Fitting a minibinder to a charged surface of UDP-N-acetylglucosamine 2-epimerase

This site on UDP-N-acetylglucosamine 2-epimerase from Chlorobiaceae posed a problem of mixed chemistry. Its helices and loops set acidic and basic side chains close together, among hydrophobic patches and exposed backbone, so a binder residue that suited one neighbor could easily repel the next. All structures and binding changes described here came from a computational model that assessed predicted interfaces, and none was measured.

Target sequence: MKKLLLAAGGQPGALLLAPLYKALKKKGAYQPIVMLATPVCAEPISRDLAASFGIGEASHTITLPKGTPVEQLAVAMTAMEKIMLSEKPDLVLVCGCDNAAFGAAVTAAKLGLPVAAVDAGLRSYERSDADEVNRVVIDAMSDLHFVSEHSGEYNLINEGVADEKVFFAGNLLIDSLVGLMEEANNSDAAAVPEVKPKKYALVLLNPAGRFSEKEPLEMIHRLLKEISGKITVVMPLVAGLDALLQQHGMGDAFSETENVKMIQPPAHAALLKLLRDSLLLLTDIEEMQSEATVMNVPCLTIMESSARPATIEIGTNALVSLDEEEIRSRIHDILHPGTHQHITSRSKIPEKWDGAAAGRIIAVLDRVL

Starting binder, 72 residues: GELKEVTVDGKNYRYIVEQLPSDDPNRVKYQVYQYDEDGNSSSYEVSMAKEDEKYLDKYLVIVINILVRDLQ

Co-folded model of the target and the binder:
């Protein structure tokens, strides 16, 4: 039985890993081993990482110390090398594009182990983006590339990856979405707080990104206060956000604003239900855009570029600048779709975003391993 | 076709599919007829790559989940 080491760092990578792990366990033809490497200061959008993803306990967990990205990578790669030498996997599958995925890909390559990139070929073409650096390196180290959208195929082939190494499998985030929503529908685990469907906006802010400084925080606070007069705002305290607000003397700014509901990060299934039932998502975090597309939820992403153009070109995602008037105008258009009511504008679902990406990946592995 | 069920948020929905002609030999097309517990019905087309036809029911669970929430 061939041994497959599945590697992820943060929550986005774990969401790719989980449905693949479950499908591998169900089939029983391979021995899947889970290795998670998370920074001490990781800032997930939902709580209970392993429980939320339904993978149980990871076989190996690496806690990355505080430090520079290089210091964290050195610790991670040393630990990953020990794990890879001990487990002797036949293939290392790296999930996502964070530093843990990067470290796993490079470590496996240095040890002469075959590497598969899961969710490969995504490009924002922003060279200053650390995730972009990681994506390029991971893809260069990989022997198999599982892509979630046609742009990934195009990017990899244009960069010289052999066509026979590139496999359009679909989007594992949607496999996770389907699995978690089915589980939630069969339990009472989901509601936080009790809000009415399509009567609120969901807001996810990155405390380490565009809103780490006081001026952007004050701008978004003014905007959300204004909008909260028209619609409820639900705002999970993404890990680190509470501390950031305290640091800037804004500890009570959002919580004291009428109709802004600050909540603790929910379990991931509950977060997905909050997204599903929201009127819109406003965020500067590059997460949930695939799910929003499939759920037909408008998503305003405060970013200059996206590595997932299918969410924009086919789906419900739109990029907006960090500009109070532009954001206000775009929210207004969503809340007031005009005299013709935009009831027929369903998002199209990108090809192969159907909950079957894990099955397609395993079918490729059956053929090549 | 065969009557199938899906549960969304504690409510049951039923659907039947009928295959339609496709102009693209590499794709299949279906008419979907969907019913809720209150007797309301809707119908719509879906298409997919022929190689993915075995995943039709997984795909329809996603589609029905969306349509129930947004586009009745």
């Amino acid at each position: 039985m061939k041994k497959l080491l599945l590697a992820a760092g943060g929550q986005p990578g774990a969401l790719l890993l989980a449905p693949l792990y479950k499908a591998l366990k169900k089939k029983g033809a391979y021995q899947p081993i889970v290795m998670l490497a998370t920074p001490v200061c990781a800032e997930p959008i939902s709580r209970d990482l392993a429980a939320s993803f339904g993978i149980g306990e990871a076989s190996h967990t690496i806690t990355l110390p505080k430090g520079t990205p290089v210091e964290q990578l050195a610790v991670a790669m040393t630990a990953m090398e020990k794990i890879m030498l001990s487990e002797k996997p036949d293939l290392v599958l790296v999930c996502g594009c964070d530093n843990a995925a990067f470290g796993a890909a490079v470590t496996a390559a240095k040890l002469g182990l075959p590497v598969a990139a899961v969710d490969a070929g995504l490009r924002s073409y922003e060279r200053s983006d650390a995730d972009e650096v990681n994506r390029v390196v991971i893809d260069a180290m990989s022997d198999l590339h599982f892509v979630s959208e046609h742009s990934g195929e195009y990017n990899l082939i244009n960069e010289g990856v052999a066509d026979e190494k590139v496999f359009f499998a679909g989007n594992l985030l949607i496999d996770s979405l389907v699995g978690l929503m089915e589980e939630a529908n069969n339990s009472d685990a989901a509601a936080v707080p009790e809000v009415k469907p399509k009567k609120y906006a969901l807001v996810l802010l990155n405390p380490a990104g565009r809103f780490s400084e006081k001026e952007p925080l004050e701008m978004i606070h003014r905007l959300l206060k204004e909008i909260s007069g028209k619609i409820t705002v639900v705002m999970p305290l993404v890990a680190g956000l509470d501390a950031l607000l305290q640091q800037h003397g804004m500890g009570d700014a959002f919580s004291e604003t009428e109709n802004v509901k600050m909540i603790q990060p929910p379990a991931h299934a509950a977060l997905l239900k909050l997204l599903r039932d929201s009127l819109l998502l406003l965020t500067d975090i590059e997460e949930m855009q695939s799910e929003a597309t499939v759920m037909n939820v408008p998503c305003l992403t405060i970013m200059e570029s996206s590595a997932r153009p299918a969410t924009i070109e086919i789906g419900t995602n739109a990029l907006v600048s960090l500009d109070e008037e532009e954001i206000r105008s775009r929210i207004h258009d969503i809340l007031h779709p005009g005299t013709h009511q935009h009831i027929t504008s369903r998002s199209k679902i990108p090809e192969k975003w159907d909950g079957a990406a894990a099955g397609r990946i395993i079918a490729v592995l059956d053929r090549v391993l | 076709g065969e009557l199938k069920e899906v549960t969304v948020d504690g409510k049951n929905y039923r659907y039947i599919v009928e295959q339609l002609p496709s102009d693209d030999p590499n794709r299949v097309k279906y008419q979907v007829y969907q019913y809720d517990e209150d007797g309301n019905s809707s119908s719509y087309e879906v298409s997919m790559a022929k190689e993915d036809e075995k995943y039709l029911d997984k795909y329809l669970v996603i589609v029905i989940n969306i349509l129930v929430r947004d586009l009745q």

The starting design, which served as the first running best, laid a helix across the site and reached charged target residues from its loops and a strand. Each mutant was made from the running best and compared with it.

Mutant 1. K58E reversed a charge on the binder's helix, where Lys58 had hydrogen-bonded to the backbone of the target's Gly355 and rested against Gly355 and Ala356. In the K58E variant, the predicted bond with the target was weaker than in the running best, and the change was dropped. The model could not place this mutant with confidence. Glutamate cannot donate lysine's hydrogen bond, and it may also have been repelled by the target's nearby Asp354.

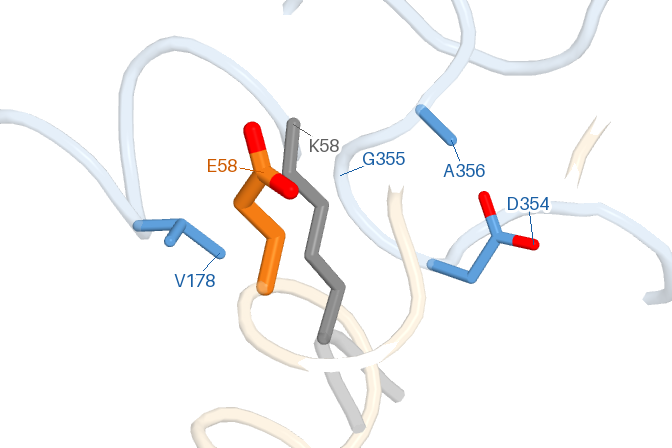
K58E near the target's Asp354, Gly355 and Ala356, with the old side chain in gray, the new one in orange and target residues in blue. The close-ups each come from a single predicted structure, whose polar contacts are dashed; the discussion ignores those that don't recur across predictions.

Mutant 2. Y55L replaced a tyrosine in a binder loop that had lain against the target's Ala356 and Arg360. It yielded a binder predicted to grip the target less firmly than the running best, so Tyr55 stayed. No reliable pose emerged. An aromatic ring offers a broad face to an arginine side chain, which the smaller, branched leucine probably could not match.

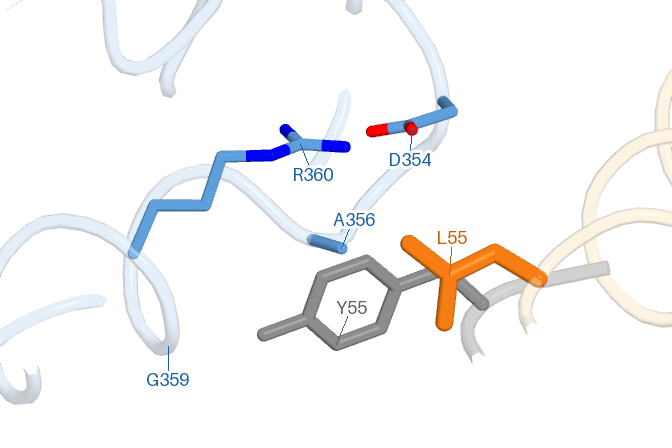
Y55L beside the target's Ala356, Gly359 and Arg360.

Mutant 3. D9N removed the charge from the binder's Asp9, a loop residue that had formed salt bridges with the target's Lys273 and Arg276. The computed verdict was a probable loss in affinity, and the change was discarded. The binding arrangement became uncertain. Since asparagine is nearly the same size as aspartate, the missing negative charge was the likeliest cause.

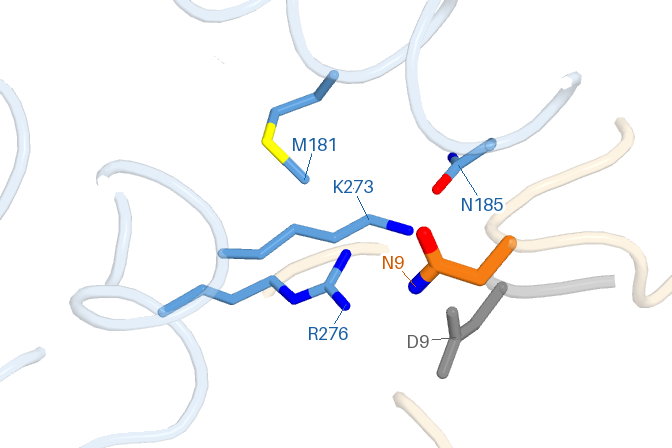
D9N, laid onto the earlier design's pose, near the target's Lys273 and Arg276.

Mutant 4. R69M altered the binder's helix where Arg69 had made a salt bridge with the target's Asp277 while pressing against the like-charged Arg276. Per the model, it probably left recognition of the target intact, and the running best was retained. Met69 settled against the target's Lys198, Arg276 and Asp277. The binder's Ile62 also gained contact with the target's Val294, and its Ile66 with Asn296. Relief from repulsion and the added packing may have roughly repaid the lost salt bridge.

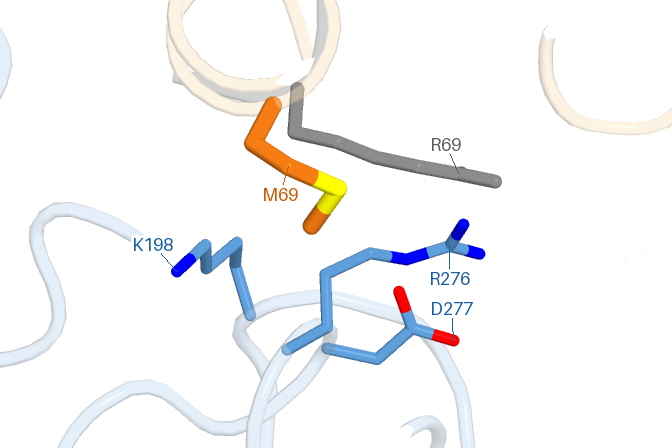
R69M among the target's Lys198, Arg276 and Asp277.

Mutant 5. D70R reversed the charge of Asp70, a residue of the binder's helix that had only grazed the target's Lys198 and Asn296. Taken alone, this variant was predicted to bind less tightly than the running best, and it was set aside. The model found no dependable pose, and the old residue's faint contacts did not explain why. One possibility was that a long, positive side chain was unwelcome near the target's Lys198 and Arg346.

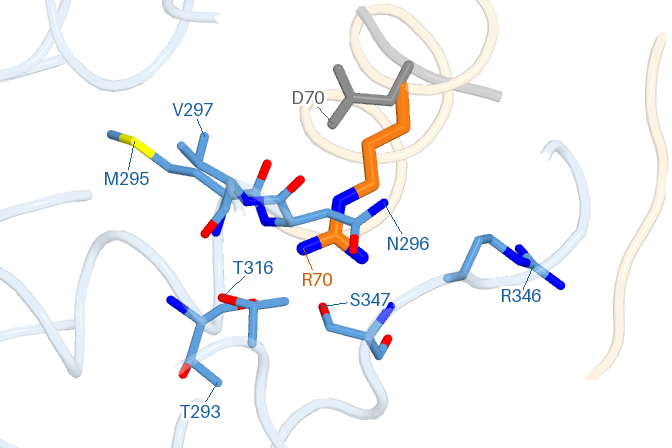
D70R, laid onto the earlier design's pose, near the target's Asn296, Arg346 and Ser347.

Mutant 6. L67Y put an aromatic ring on the binder's helix, where Leu67 had just brushed the target's Arg346. The modelled bond with the target was about as strong as in the running best, so the change was not adopted. Tyr67 did lie more fully against Arg346, but this contact at the margin of the site apparently added little.

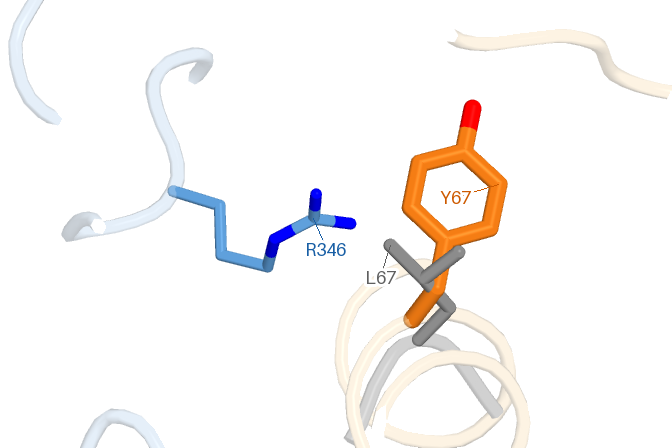
L67Y next to the target's Arg346.

Mutant 7. I66R introduced a charge into the binder's helix, where Ile66 had nestled against the target's Val294, Met295 and Ile349. It yielded a binder predicted to grip the target far more firmly, and this became the running best. Arg66 hydrogen-bonded to the target's backbone at Thr293, Val294 and Ser347 and to the side chains of Asn296 and Ser347, while packing against Asn296 and Ile349. The likely explanation was that arginine's hydrocarbon stem kept some hydrophobic contact while its tip reached oxygen atoms that isoleucine could not engage. The binder's Arg69 shifted too, losing its salt bridge with the target's Asp277 and its repulsion from Arg276, and moving close to Lys198.

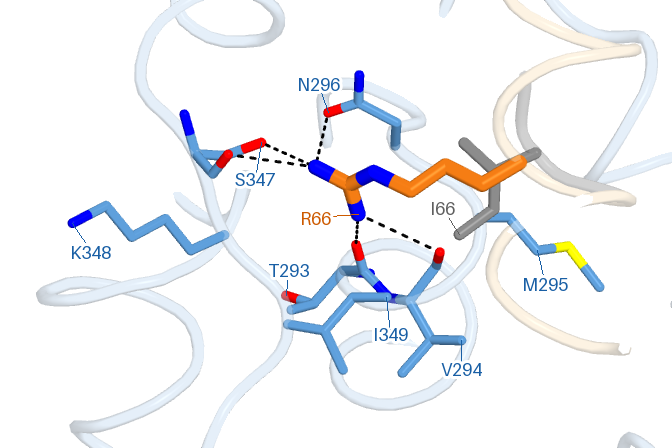
I66R with the target's Thr293, Val294, Met295, Asn296, Ser347 and Ile349.

Mutant 8. Q72L made the binder's last residue hydrophobic, replacing a glutamine that had only skimmed the target's Pro197, Lys198 and Asp277. The prediction was a probable large loss in affinity against the running best, and the change was rejected. No trustworthy pose was obtained. Such light contacts could not account for so large an effect, although leucine may have been poorly suited to these charged surroundings.

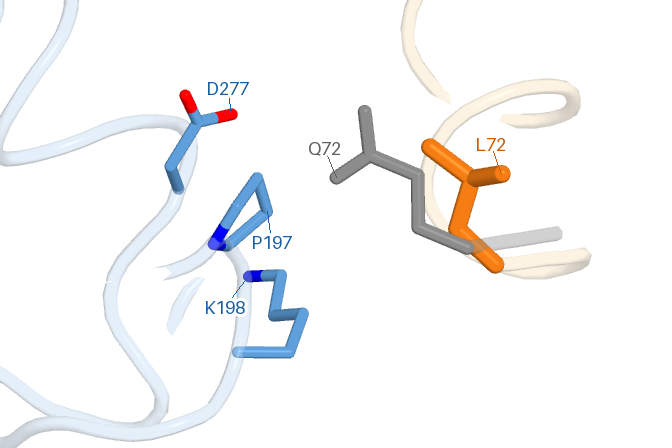
Q72L near the target's Pro197, Lys198 and Asp277.

Mutant 9. Q72S shortened the same lightly engaged glutamine while keeping it polar. Per the model, recognition of the target probably stayed much as in the running best, so Gln72 remained. Ser72 made only glancing contact with the target's Lys198, while the binder's Arg66 picked up packing against Lys348, and its Asp70 against Asn296. Together with the leucine mutant, this suggested that polarity mattered more than length at this position.

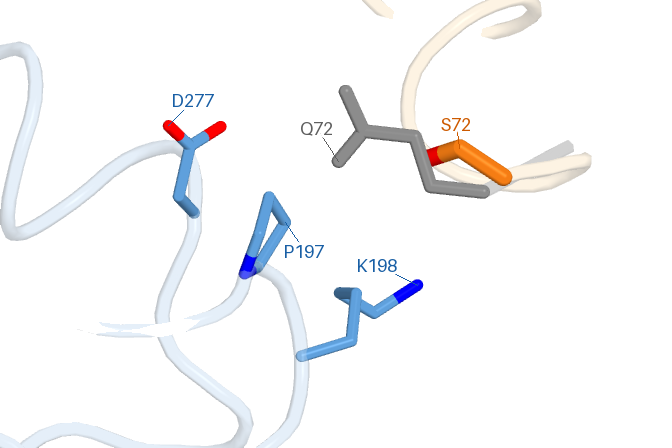
Q72S near the target's Pro197, Lys198 and Asp277.

Mutant 10. D52N neutralized an aspartate in a binder loop that had formed salt bridges with the target's Lys352 and Arg360, despite lying near the acidic Glu351 and Asp354. On its own, the change was predicted to leave the binder attached far less tightly than the running best, and it was abandoned. Asn52 managed only a hydrogen bond to Arg360. Farther away, the binder's Arg66 lost its hydrogen bonds to the backbone of Thr293 and Val294, and its Arg69 lost a backbone hydrogen bond with Lys198. The salt bridges seemed to outweigh the nearby repulsion, and may have helped seat the whole helix.

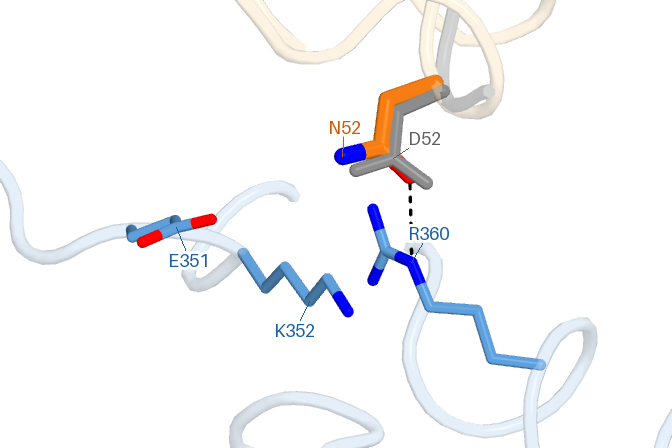
D52N with the target's Glu351, Lys352 and Arg360.

Mutant 11. D9E lengthened the binder's Asp9, which by then paired with the target's Arg276 and sat near the like-charged Asp277. In this variant, the computed bond with the target was about as strong as in the running best, and Asp9 was kept. Glu9 preserved the salt bridge and added packing against Arg276, but remained close to Asp277. Set beside the earlier asparagine mutant, this pointed to charge as the requirement, with some freedom in reach.

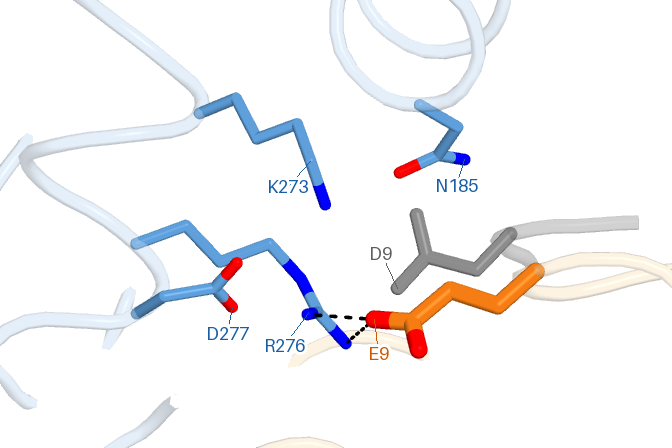
D9E near the target's Lys273, Arg276 and Asp277.

Mutant 12. R69M was tried again, now with Arg66 in the binder. Here Arg69 had packed against the target's Lys198, Arg276 and Val297 and hydrogen-bonded to the backbone of Arg276, Ser278 and Asn296. It also had a backbone hydrogen bond with Lys198, whose positive charge lay close to its own. The change yielded a binder predicted to grip the target more firmly, and it was carried forward into the running best. Met69 again rested on Lys198, Arg276 and Asp277. The binder's Tyr44, Val61 and Ile62 gained packing against the target's Ile349, Val178 and Val294, respectively, although its Asp70 lost a hydrogen bond to Asn296. Unlike in mutant 4, the arginine had no salt bridge to forfeit, which may explain why removing its charge now paid off.

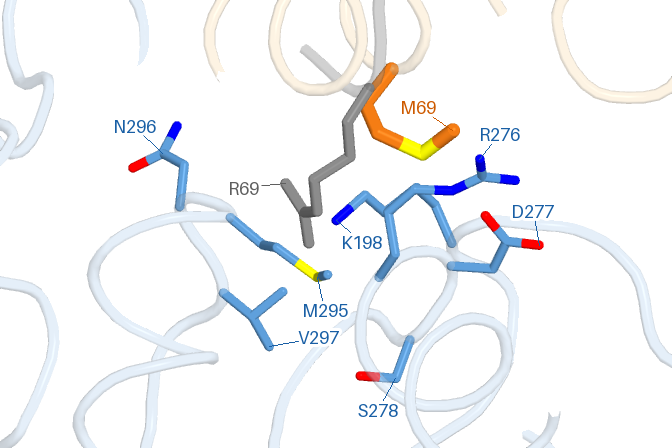
R69M among the target's Lys198, Arg276, Asp277, Ser278, Asn296 and Val297.

Mutant 13. N65I replaced Asn65 on the binder's helix, which had hydrogen-bonded to the target's Asn185 and Arg276. The modelled result was probably no real difference in affinity, and the running best stood. Ile65 packed against the target's Met181, Arg276 and Met295, while the binder's Lys58 lost contact with Ala356. Hydrophobic packing appeared to replace the hydrogen bonds in a roughly even trade.

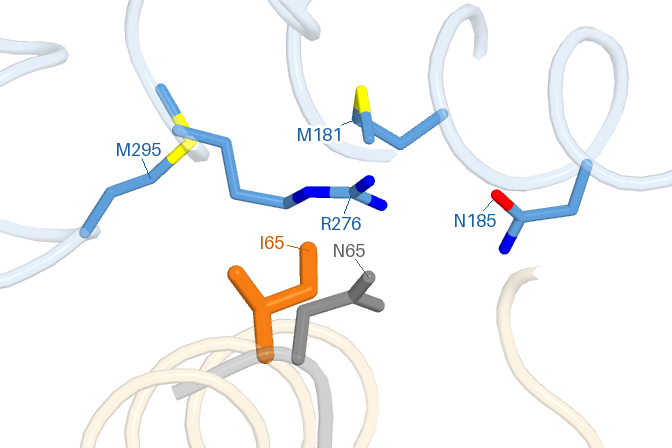
N65I with the target's Met181, Asn185, Arg276 and Met295.

The best design overall was I66R+R69M. It had a confidently modelled interface and was predicted to bind far more strongly than the starting design.

Final sequence: GELKEVTVDGKNYRYIVEQLPSDDPNRVKYQVYQYDEDGNSSSYEVSMAKEDEKYLDKYLVIVINRLVMDLQ

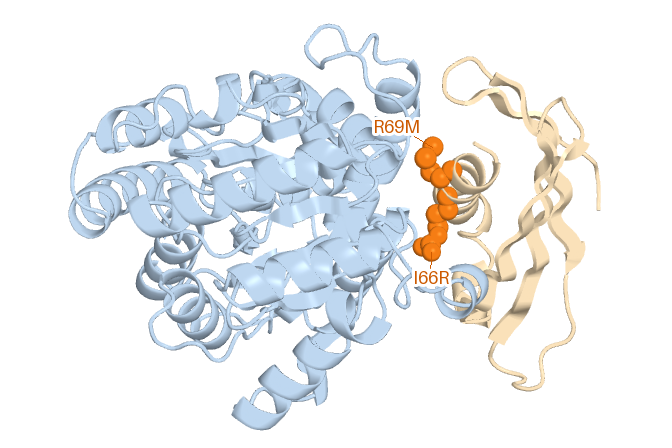
The whole final complex, with the target in pale blue, the binder in pale orange and the side chains that differ from the start as orange spheres.

For this target, the predictions favored arginine at binder position 66, hydrogen-bonding into the target's surface around Val294, Asn296 and Ser347. With that in place, they favored uncharged methionine at 69, against the target's Lys198, Arg276 and Asp277. They also favored acidic side chains at binder position 52, facing Lys352 and Arg360, and at 9, facing Lys273 and Arg276, where aspartate and glutamate both served. Tyr55 and Lys58 were preferred over the replacements tried, and the binder's Tyr44, Tyr59, Val61 and Ile62 supplied packing around the target's Val178 and Ile349, although they were never varied. Binder positions 65 and 67 tolerated other chemistry without a predicted gain, as did 72 when it stayed polar. The changes to avoid, by these predictions, were neutralizing Asp9 or Asp52, reversing the charge at 58 or 70, and placing leucine at 55 or 72.